Mutations in an antibody Fv designed against a Duganella PAAR protein

The target was a Zn-binding Pro-Ala-Ala-Arg (PAAR) domain-containing protein from an unclassified Duganella.

Target sequence (residues unprefixed): MKNSKGLGVIRLGDQTTHGGKVISGQPSLKALGKTVAVEGDLTMCPQCKGTFPIQVASSDRHHHGKAVAYDGDKAACGARLISSI

Starting Fv (heavy chain H:, light chain L:, each numbered sequentially): VH: QVQLLESGGKLVKPGGSLRLSCAASGFTLSDHEMIWIRQAPGKGLEWISYINADGNQKIYADSLMGRFTISRDNAKNSLYLQMNSLRTEDTAVYYCAREKVLQLGLLYYVFVTDHWGQGTLVTVSS VL: DIVMTQSPLSLPVTPGEPASISCRSSQSLVPHGGKIEVEWYLQKPGQSPQLLIYLNSNRFSGVPDRFSGSGSGTDFTLKISRVEAEDAGVYYCMQFSDGRMTFGGGTKVEIK

A model of the two together, with the target as the first chain:
Amino acid sequence: MKNSKGLGVIRLGDQTTHGGKVISGQPSLKALGKTVAVEGDLTMCPQCKGTFPIQVASSDRHHHGKAVAYDGDKAACGARLISSI
Amino acid sequence: QVQLLESGGKLVKPGGSLRLSCAASGFTLSDHEMIWIRQAPGKGLEWISYINADGNQKIYADSLMGRFTISRDNAKNSLYLQMNSLRTEDTAVYYCAREKVLQLGLLYYVFVTDHWGQGTLVTVSS
Amino acid sequence: DIVMTQSPLSLPVTPGEPASISCRSSQSLVPHGGKIEVEWYLQKPGQSPQLLIYLNSNRFSGVPDRFSGSGSGTDFTLKISRVEAEDAGVYYCMQFSDGRMTFGGGTKVEIK
């Protein structure tokens, strides 16, 4: 699943540029067998020493009113999300 | 028992180089992010550097001006600090410390510096 | 960069009496997930630092309940309700809300 710019969706377990990872997602939405993350889903960040929500600036797709996260979207700590697809 | 033991501190002339080691025992180093902190004689604490568990994310205090490099060898359970272009103001006790993750709720994690080594003294003097 | 300023620099205290240590940040420390990223450390004479308080108000494991942390914005406080002889040492506040650990200058607590 990719957006109009060819960027992959973010899924549970995907990494961040701060060495963190996505730790929540939407159970009813999957891409290639893994749970997809949306705005407000959580990341764990060892660099920033905490837990930070995903922030989506704009998105081609929404799930139950929340923007789906794609490669390059950010967590609240400033880390960029890295899609594994 | 969790233990961190720093070594390699000694007298070095300005402009010299020195490598500090930190040996971990009682825990698996690869499970933890690690930091270096220093304390000049009679002064307060100054954070120096951070390295993540895998060793591929490193952060340095801006005041170091690129002169120090943190590294780890998880197979040897050891952390290192390479110090180059040493200056007299680098004179300090150098501590390694580990970060520990705490879970405060169902998806809420925080990292704290829960264990510090005993320190190793680096003196930079003519 | 955020600067943490501690006061007082030295605090002589009679055993059994309360103590209060102040830490002020050069800019407001914005909570992440409702949590204020401030820690307090004690360095006893001749020892390495030990963690007392994390996330502004949580006591670390094994820390006596006479220690408490509070504050918001730019003003943070560590209180010791009844000082004991073993509490002597230098206390440091630390913040990491900007992703960098910045320590205060320290407050030396002396037992009279």

All structures and binding effects described here were predicted by computation, and none was measured experimentally.

The first step combined L:p.Pro31Arg in CDR-L1 with L:p.Met101Gln in CDR-L3. L:Pro31 had no consistent target contact, while L:Met101 lay against target Lys49. The variant scored above the starting design and became the baseline. L:Arg31 made no consistent contact either and L:Gln101 only grazed Lys49, but L:Glu39 gained a salt bridge to it. More polar surroundings may have helped this charge pair form.

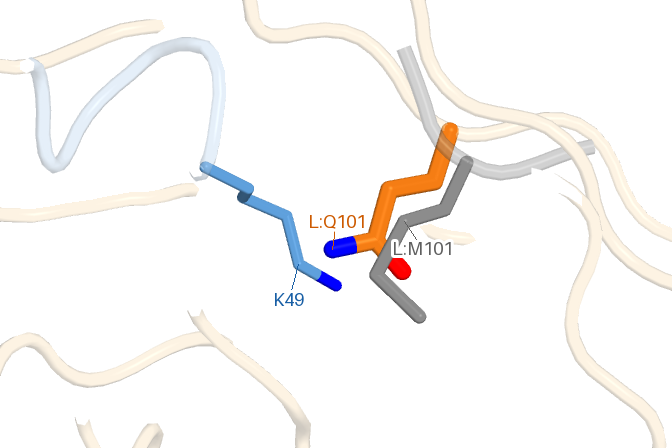
L:p.Met101Gln beside target Lys49, with the old side chain gray, the new one orange and the target blue. Throughout, dashed lines are the polar contacts of just the one model drawn; the text goes by what most predictions agree on, which may be fewer bonds.

The second step paired H:p.Tyr50Gly in CDR-H2 with H:p.Tyr109Gly in CDR-H3. H:Tyr50 brushed Pro46 and Gln47, and H:Tyr109 rested on Ile23 and Met44 while its backbone hydrogen-bonded to Thr51. This design scored far below the baseline and could not be placed reliably on the target. Replacing two rings with glycine probably removed packing surface and loosened the backbone.

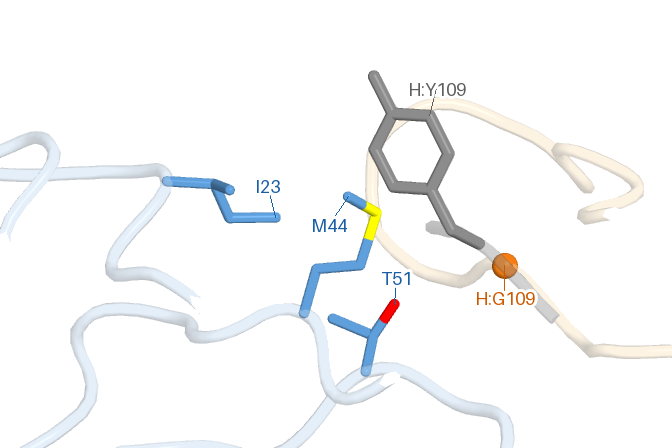
H:p.Tyr109Gly overlaid on the baseline pose, with target Ile23, Met44 and Thr51.

Next came H:p.Phe111Tyr in CDR-H3 and L:p.Glu37Lys in CDR-L1. H:Phe111 sat against Met44, Cys45, Pro46 and Lys49, pairing backbones with the lysine, while L:Glu37 skimmed Cys48 and Phe52. The result scored below the baseline. H:Tyr111 kept the backbone pairing but lost Cys45, and L:Phe96 lost Cys48. L:Lys37 reached Phe52 and the Thr51 backbone, apparently too little to compensate.

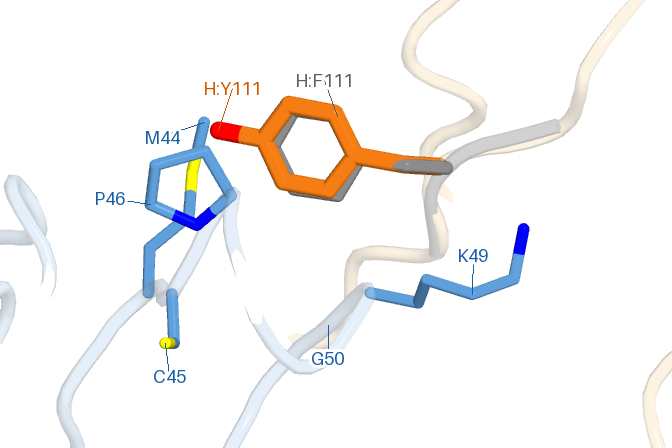
H:p.Phe111Tyr among target Met44, Cys45, Pro46, Lys49 and Gly50.

H:p.Thr113Tyr in CDR-H3 was then tried with L:p.Asp98Leu in CDR-L3. Both original residues made glancing contacts, the threonine with Lys49 and the aspartate with Gln47, Cys48 and Cys77. The pair scored far below the baseline. No dependable pose emerged, so crowding by the bulkier side chains remained only a possible explanation.

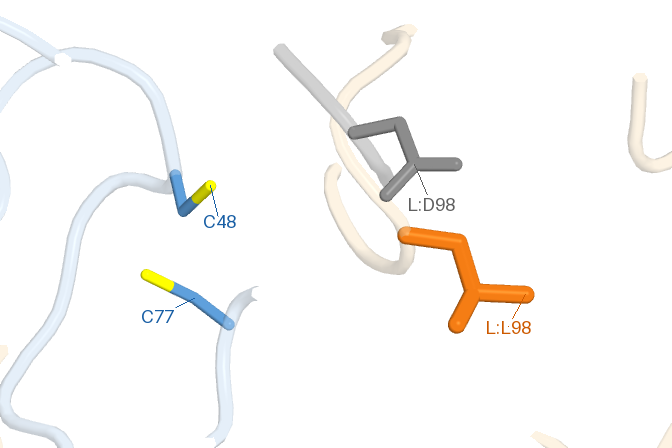
L:p.Asp98Leu overlaid on the baseline pose, with target Cys48 and Cys77.

The fifth step joined H:p.Tyr108Lys to H:p.Phe111Tyr, both in CDR-H3. H:Tyr108 lightly touched Thr51, and H:Phe111 covered Met44 to Pro46 and Lys49. Together the mutations scored far below the baseline. Both replacements retained those contacts, but the intervening H:Tyr109 lost its hydrogen bond to the Thr51 backbone, suggesting a poorer alignment of the loop along the target strand.

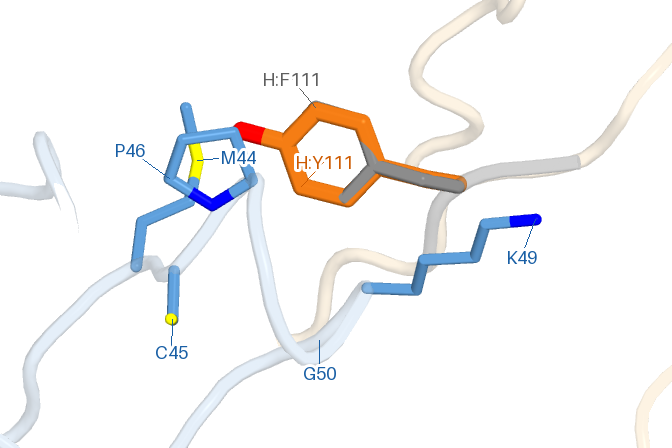
H:p.Phe111Tyr with target Met44, Cys45, Pro46 and Lys49.

In the sixth step, H:p.Val101Ala in CDR-H3 accompanied L:p.Phe96Ile in CDR-L3. The valine grazed Met44, and the phenylalanine pressed against Cys48 and Lys49. The variant scored far below the baseline. H:Ala101 had no lasting target contact and L:Ile96 retained only Lys49, so the smaller side chains probably left the interface less well filled.

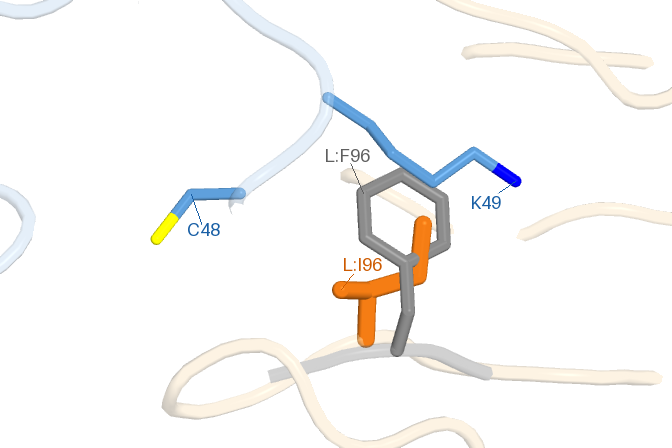
L:p.Phe96Ile beside target Cys48 and Lys49.

The seventh step introduced H:p.Phe111Trp and L:p.Asp98Pro. H:Phe111 occupied the patch formed by Met44, Cys45, Pro46 and Lys49, whereas L:Asp98 only brushed Gln47, Cys48 and Cys77. This combination scored above the baseline, and both mutations were carried forward. H:Trp111 preserved the old contacts and added Gly50, and L:Pro98 settled against Cys48 and Cys77. The broader indole and the rigid, uncharged proline plausibly fitted these surfaces more closely, though their contributions could not be separated.

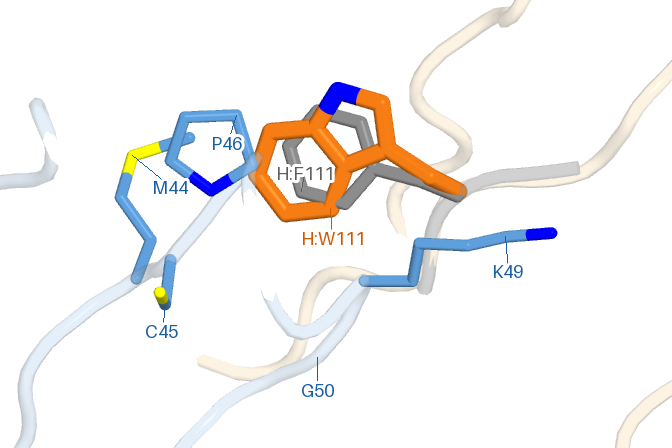
H:p.Phe111Trp among target Met44, Cys45, Pro46, Lys49 and Gly50.

H:p.Gln57Ser in CDR-H2 and H:p.Glu99Thr in CDR-H3 followed. The glutamine lay on His18 and hydrogen-bonded to the backbones of Thr17 and Gly19, and the glutamate formed a salt bridge with Lys49. Scoring far below the baseline, the variant yielded no trustworthy pose. Serine was probably too short to reach the same backbone groups, and threonine had no charge to offer the lysine.

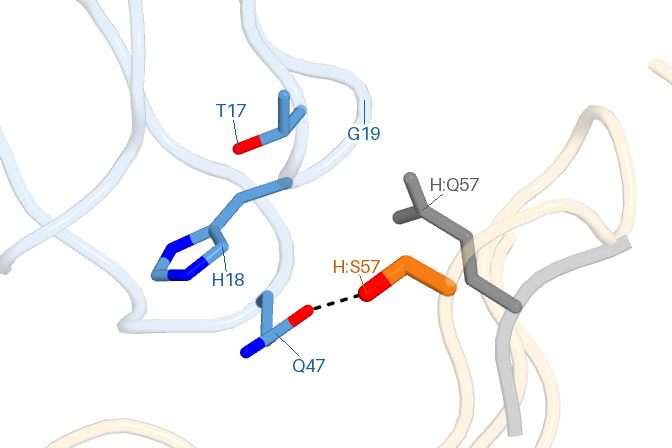
H:p.Gln57Ser near target Thr17, His18, Gly19 and Gln47.

The ninth step combined the reversion H:p.Trp111Phe with L:p.Glu37Lys. H:Trp111 covered Met44 to Pro46, Lys49 and Gly50, while L:Glu37 skirted Cys48 to Gly50 and Phe52. The design scored far below the baseline. H:Phe111 gave up Gly50, L:Lys37 made only the same faint contacts, and L:Pro98 came away from Cys48. This was consistent with a preference for tryptophan, although the new lysine may have shared responsibility.

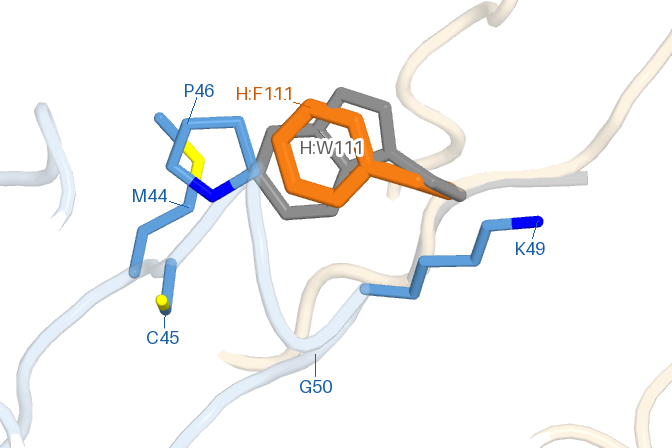
H:p.Trp111Phe with target Met44, Cys45, Pro46, Lys49 and Gly50.

Two glycines were replaced next, through L:p.Gly34Leu in CDR-L1 and L:p.Gly99Ser in CDR-L3. The first had no regular target contact, and the second just reached Gln47 and Cys48. The variant scored above the baseline and took its place. L:Leu34 lay against Phe52 and Cys77, and L:Ser99 against Gln47. Nearby, L:His32 left Pro53 for Cys77 and Gly78, hydrogen-bonding to the Cys77 backbone. The added side chains seemingly filled unused space, with leucine giving Phe52 a hydrophobic partner.

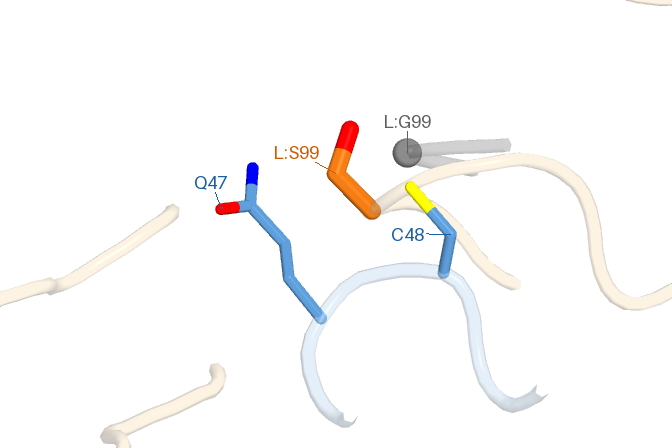
L:p.Gly99Ser beside target Gln47 and Cys48.

The eleventh step brought H:p.Val112Glu in CDR-H3 and L:p.His32Tyr in CDR-L1. H:Val112 grazed Lys49, and L:His32 held its contacts with Cys77 and Gly78. The pair scored far below the baseline, and its position on the target was uncertain. A charge at a possibly buried valine site or an oversized ring could have been responsible, but no contacts were available to decide.

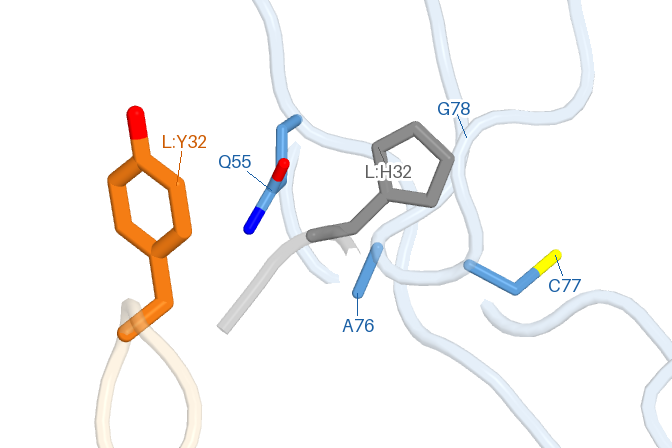
L:p.His32Tyr overlaid on the baseline pose, with target Gln55, Ala76, Cys77 and Gly78.

H:p.Tyr50His was then combined with L:p.Phe96Gly, altering rings that rested on Gln47 and Lys49, respectively. This design scored far below the baseline. The pose shifted, leaving both new residues in marginal contact with Lys49. Although H:Glu33 gained a salt bridge to that lysine, H:Gln57 left Thr17 and His18 for Gln47, which H:Ile59 no longer packed against. One or both rings had probably helped to orient the Fv.

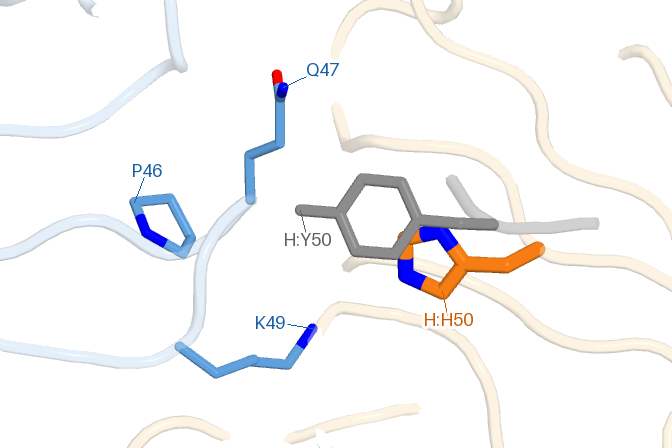
H:p.Tyr50His near target Pro46, Gln47 and Lys49.

The thirteenth step changed CDR-L1 through L:p.His32Gly and L:p.Glu37Arg. The histidine engaged Cys77 and Gly78, while the glutamate by now had no persistent contact. The variant scored about level with the baseline, which was retained. The L:Gly32 backbone hydrogen-bonded to Gln55, and L:Arg37 lay on Phe52 and bonded to the Cys48 backbone. With new contacts from H:Tyr50 and L:Pro98, these may have offset the missing histidine.

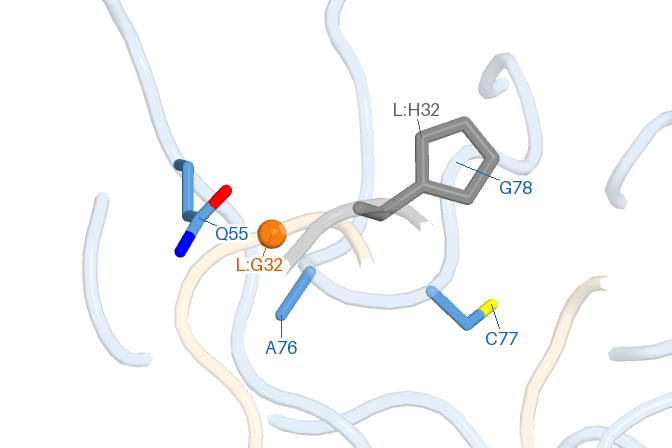
L:p.His32Gly with target Gln55, Ala76, Cys77 and Gly78.

L:p.His32Gly recurred alongside L:p.Asn58Lys in CDR-L2. The histidine again started against Cys77 and Gly78, and the asparagine had no stable target contact. The design scored much the same as the baseline and was not adopted. L:Gly32 merely brushed Gln55 and Ala76, and L:Lys58 found no regular partner. With no evident compensation, the histidine's contacts appeared dispensable.

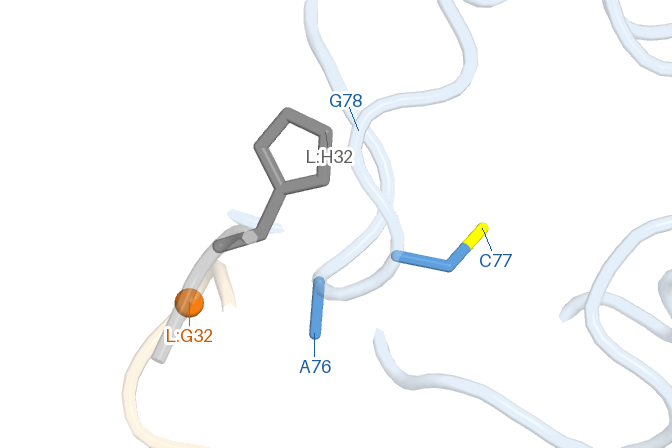
L:p.His32Gly beside target Ala76, Cys77 and Gly78.

In the fifteenth step, H:p.Tyr109Leu came with L:p.Phe96Leu. The tyrosine spanned Ile23 and Met44, and the phenylalanine flanked Lys49. The result scored far below the baseline. H:Leu109 kept Met44 and the backbone bonds to Thr51, and L:Leu96 kept Lys49. However, Ile23 lost its packing with both H:Leu109 and H:Leu107, and L:His32 lost its hydrogen bond. Leucine probably lacked the reach of the tyrosine ring.

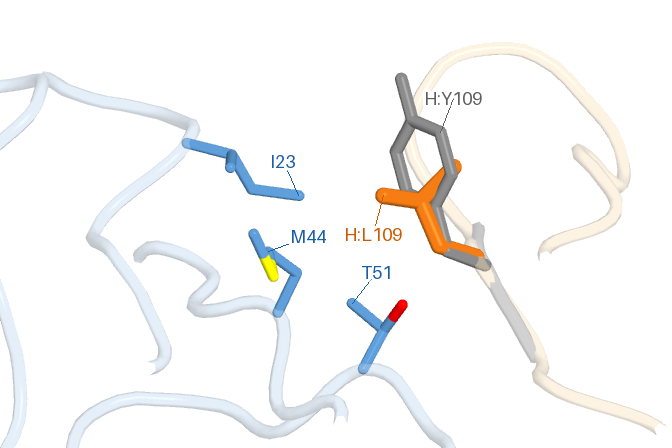
H:p.Tyr109Leu with target Ile23, Met44 and Thr51.

H:p.Tyr109Thr and L:p.Phe96Tyr altered the same two rings, one over Ile23 and Met44 and the other beside Lys49. The variant scored far below the baseline. H:Thr109 held Met44 and Thr51 but not Ile23, L:Tyr96 stayed on Lys49, and L:His32 lost Cys77 and Gly78. Backbone pairing again seemed insufficient without a ring reaching Ile23, although the added hydroxyl on L:Tyr96 may also have mattered.

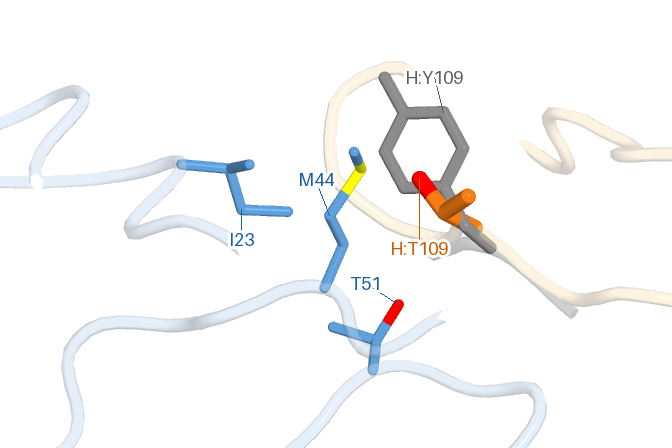
H:p.Tyr109Thr with target Ile23, Met44 and Thr51.

The best design was that of the tenth step, carrying H:p.Phe111Trp, L:p.Pro31Arg, L:p.Gly34Leu, L:p.Asp98Pro, L:p.Gly99Ser and L:p.Met101Gln. It scored far above the starting design, and its interface was predicted with confidence.

Final sequence: VH: QVQLLESGGKLVKPGGSLRLSCAASGFTLSDHEMIWIRQAPGKGLEWISYINADGNQKIYADSLMGRFTISRDNAKNSLYLQMNSLRTEDTAVYYCAREKVLQLGLLYYVWVTDHWGQGTLVTVSS VL: DIVMTQSPLSLPVTPGEPASISCRSSQSLVRHGLKIEVEWYLQKPGQSPQLLIYLNSNRFSGVPDRFSGSGSGTDFTLKISRVEAEDAGVYYCMQFSPSRQTFGGGTKVEIK

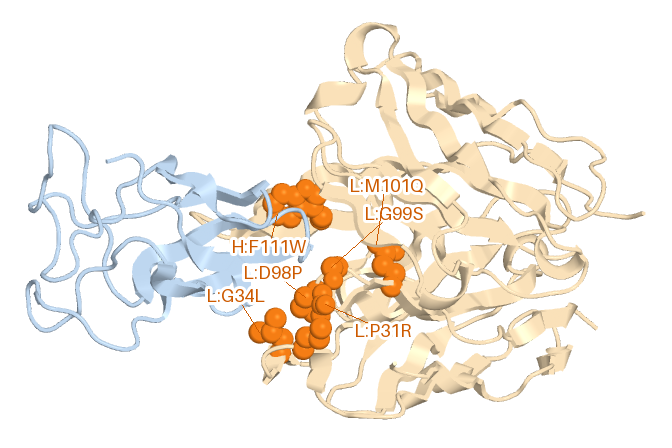
The final complex, with the target pale blue, the binder pale orange and side chains that differ from the start as orange spheres.

Overall, the predictions favored a binder that surrounded target Lys49 with acidic side chains at H:Glu99 and L:Glu39 and aromatic ones at H:Trp111 and L:Phe96. CDR-H3 paired its backbone with Lys49 and Thr51 while presenting large rings, H:Tyr109 over Ile23 and Met44 and H:Trp111 over Met44 to Pro46 and Gly50. CDR-H2 supplied a ring for Gln47 at H:Tyr50 and a long polar side chain for the Thr17 and Gly19 backbones at H:Gln57. Added light-chain packing was also favored, with nonpolar L:Leu34 and L:Pro98 around Phe52, Cys77 and Cys48 and small L:Ser99 at Gln47.

The predictions disfavored variants that shrank the interface rings, put tyrosine at H:111, or shortened H:Gln57 and H:Glu99 together. Those with charge at H:112 or bulk at H:113 also fared badly, whereas glycine at L:32 was tolerated. Because every step changed two residues, these preferences for individual positions remained inferences.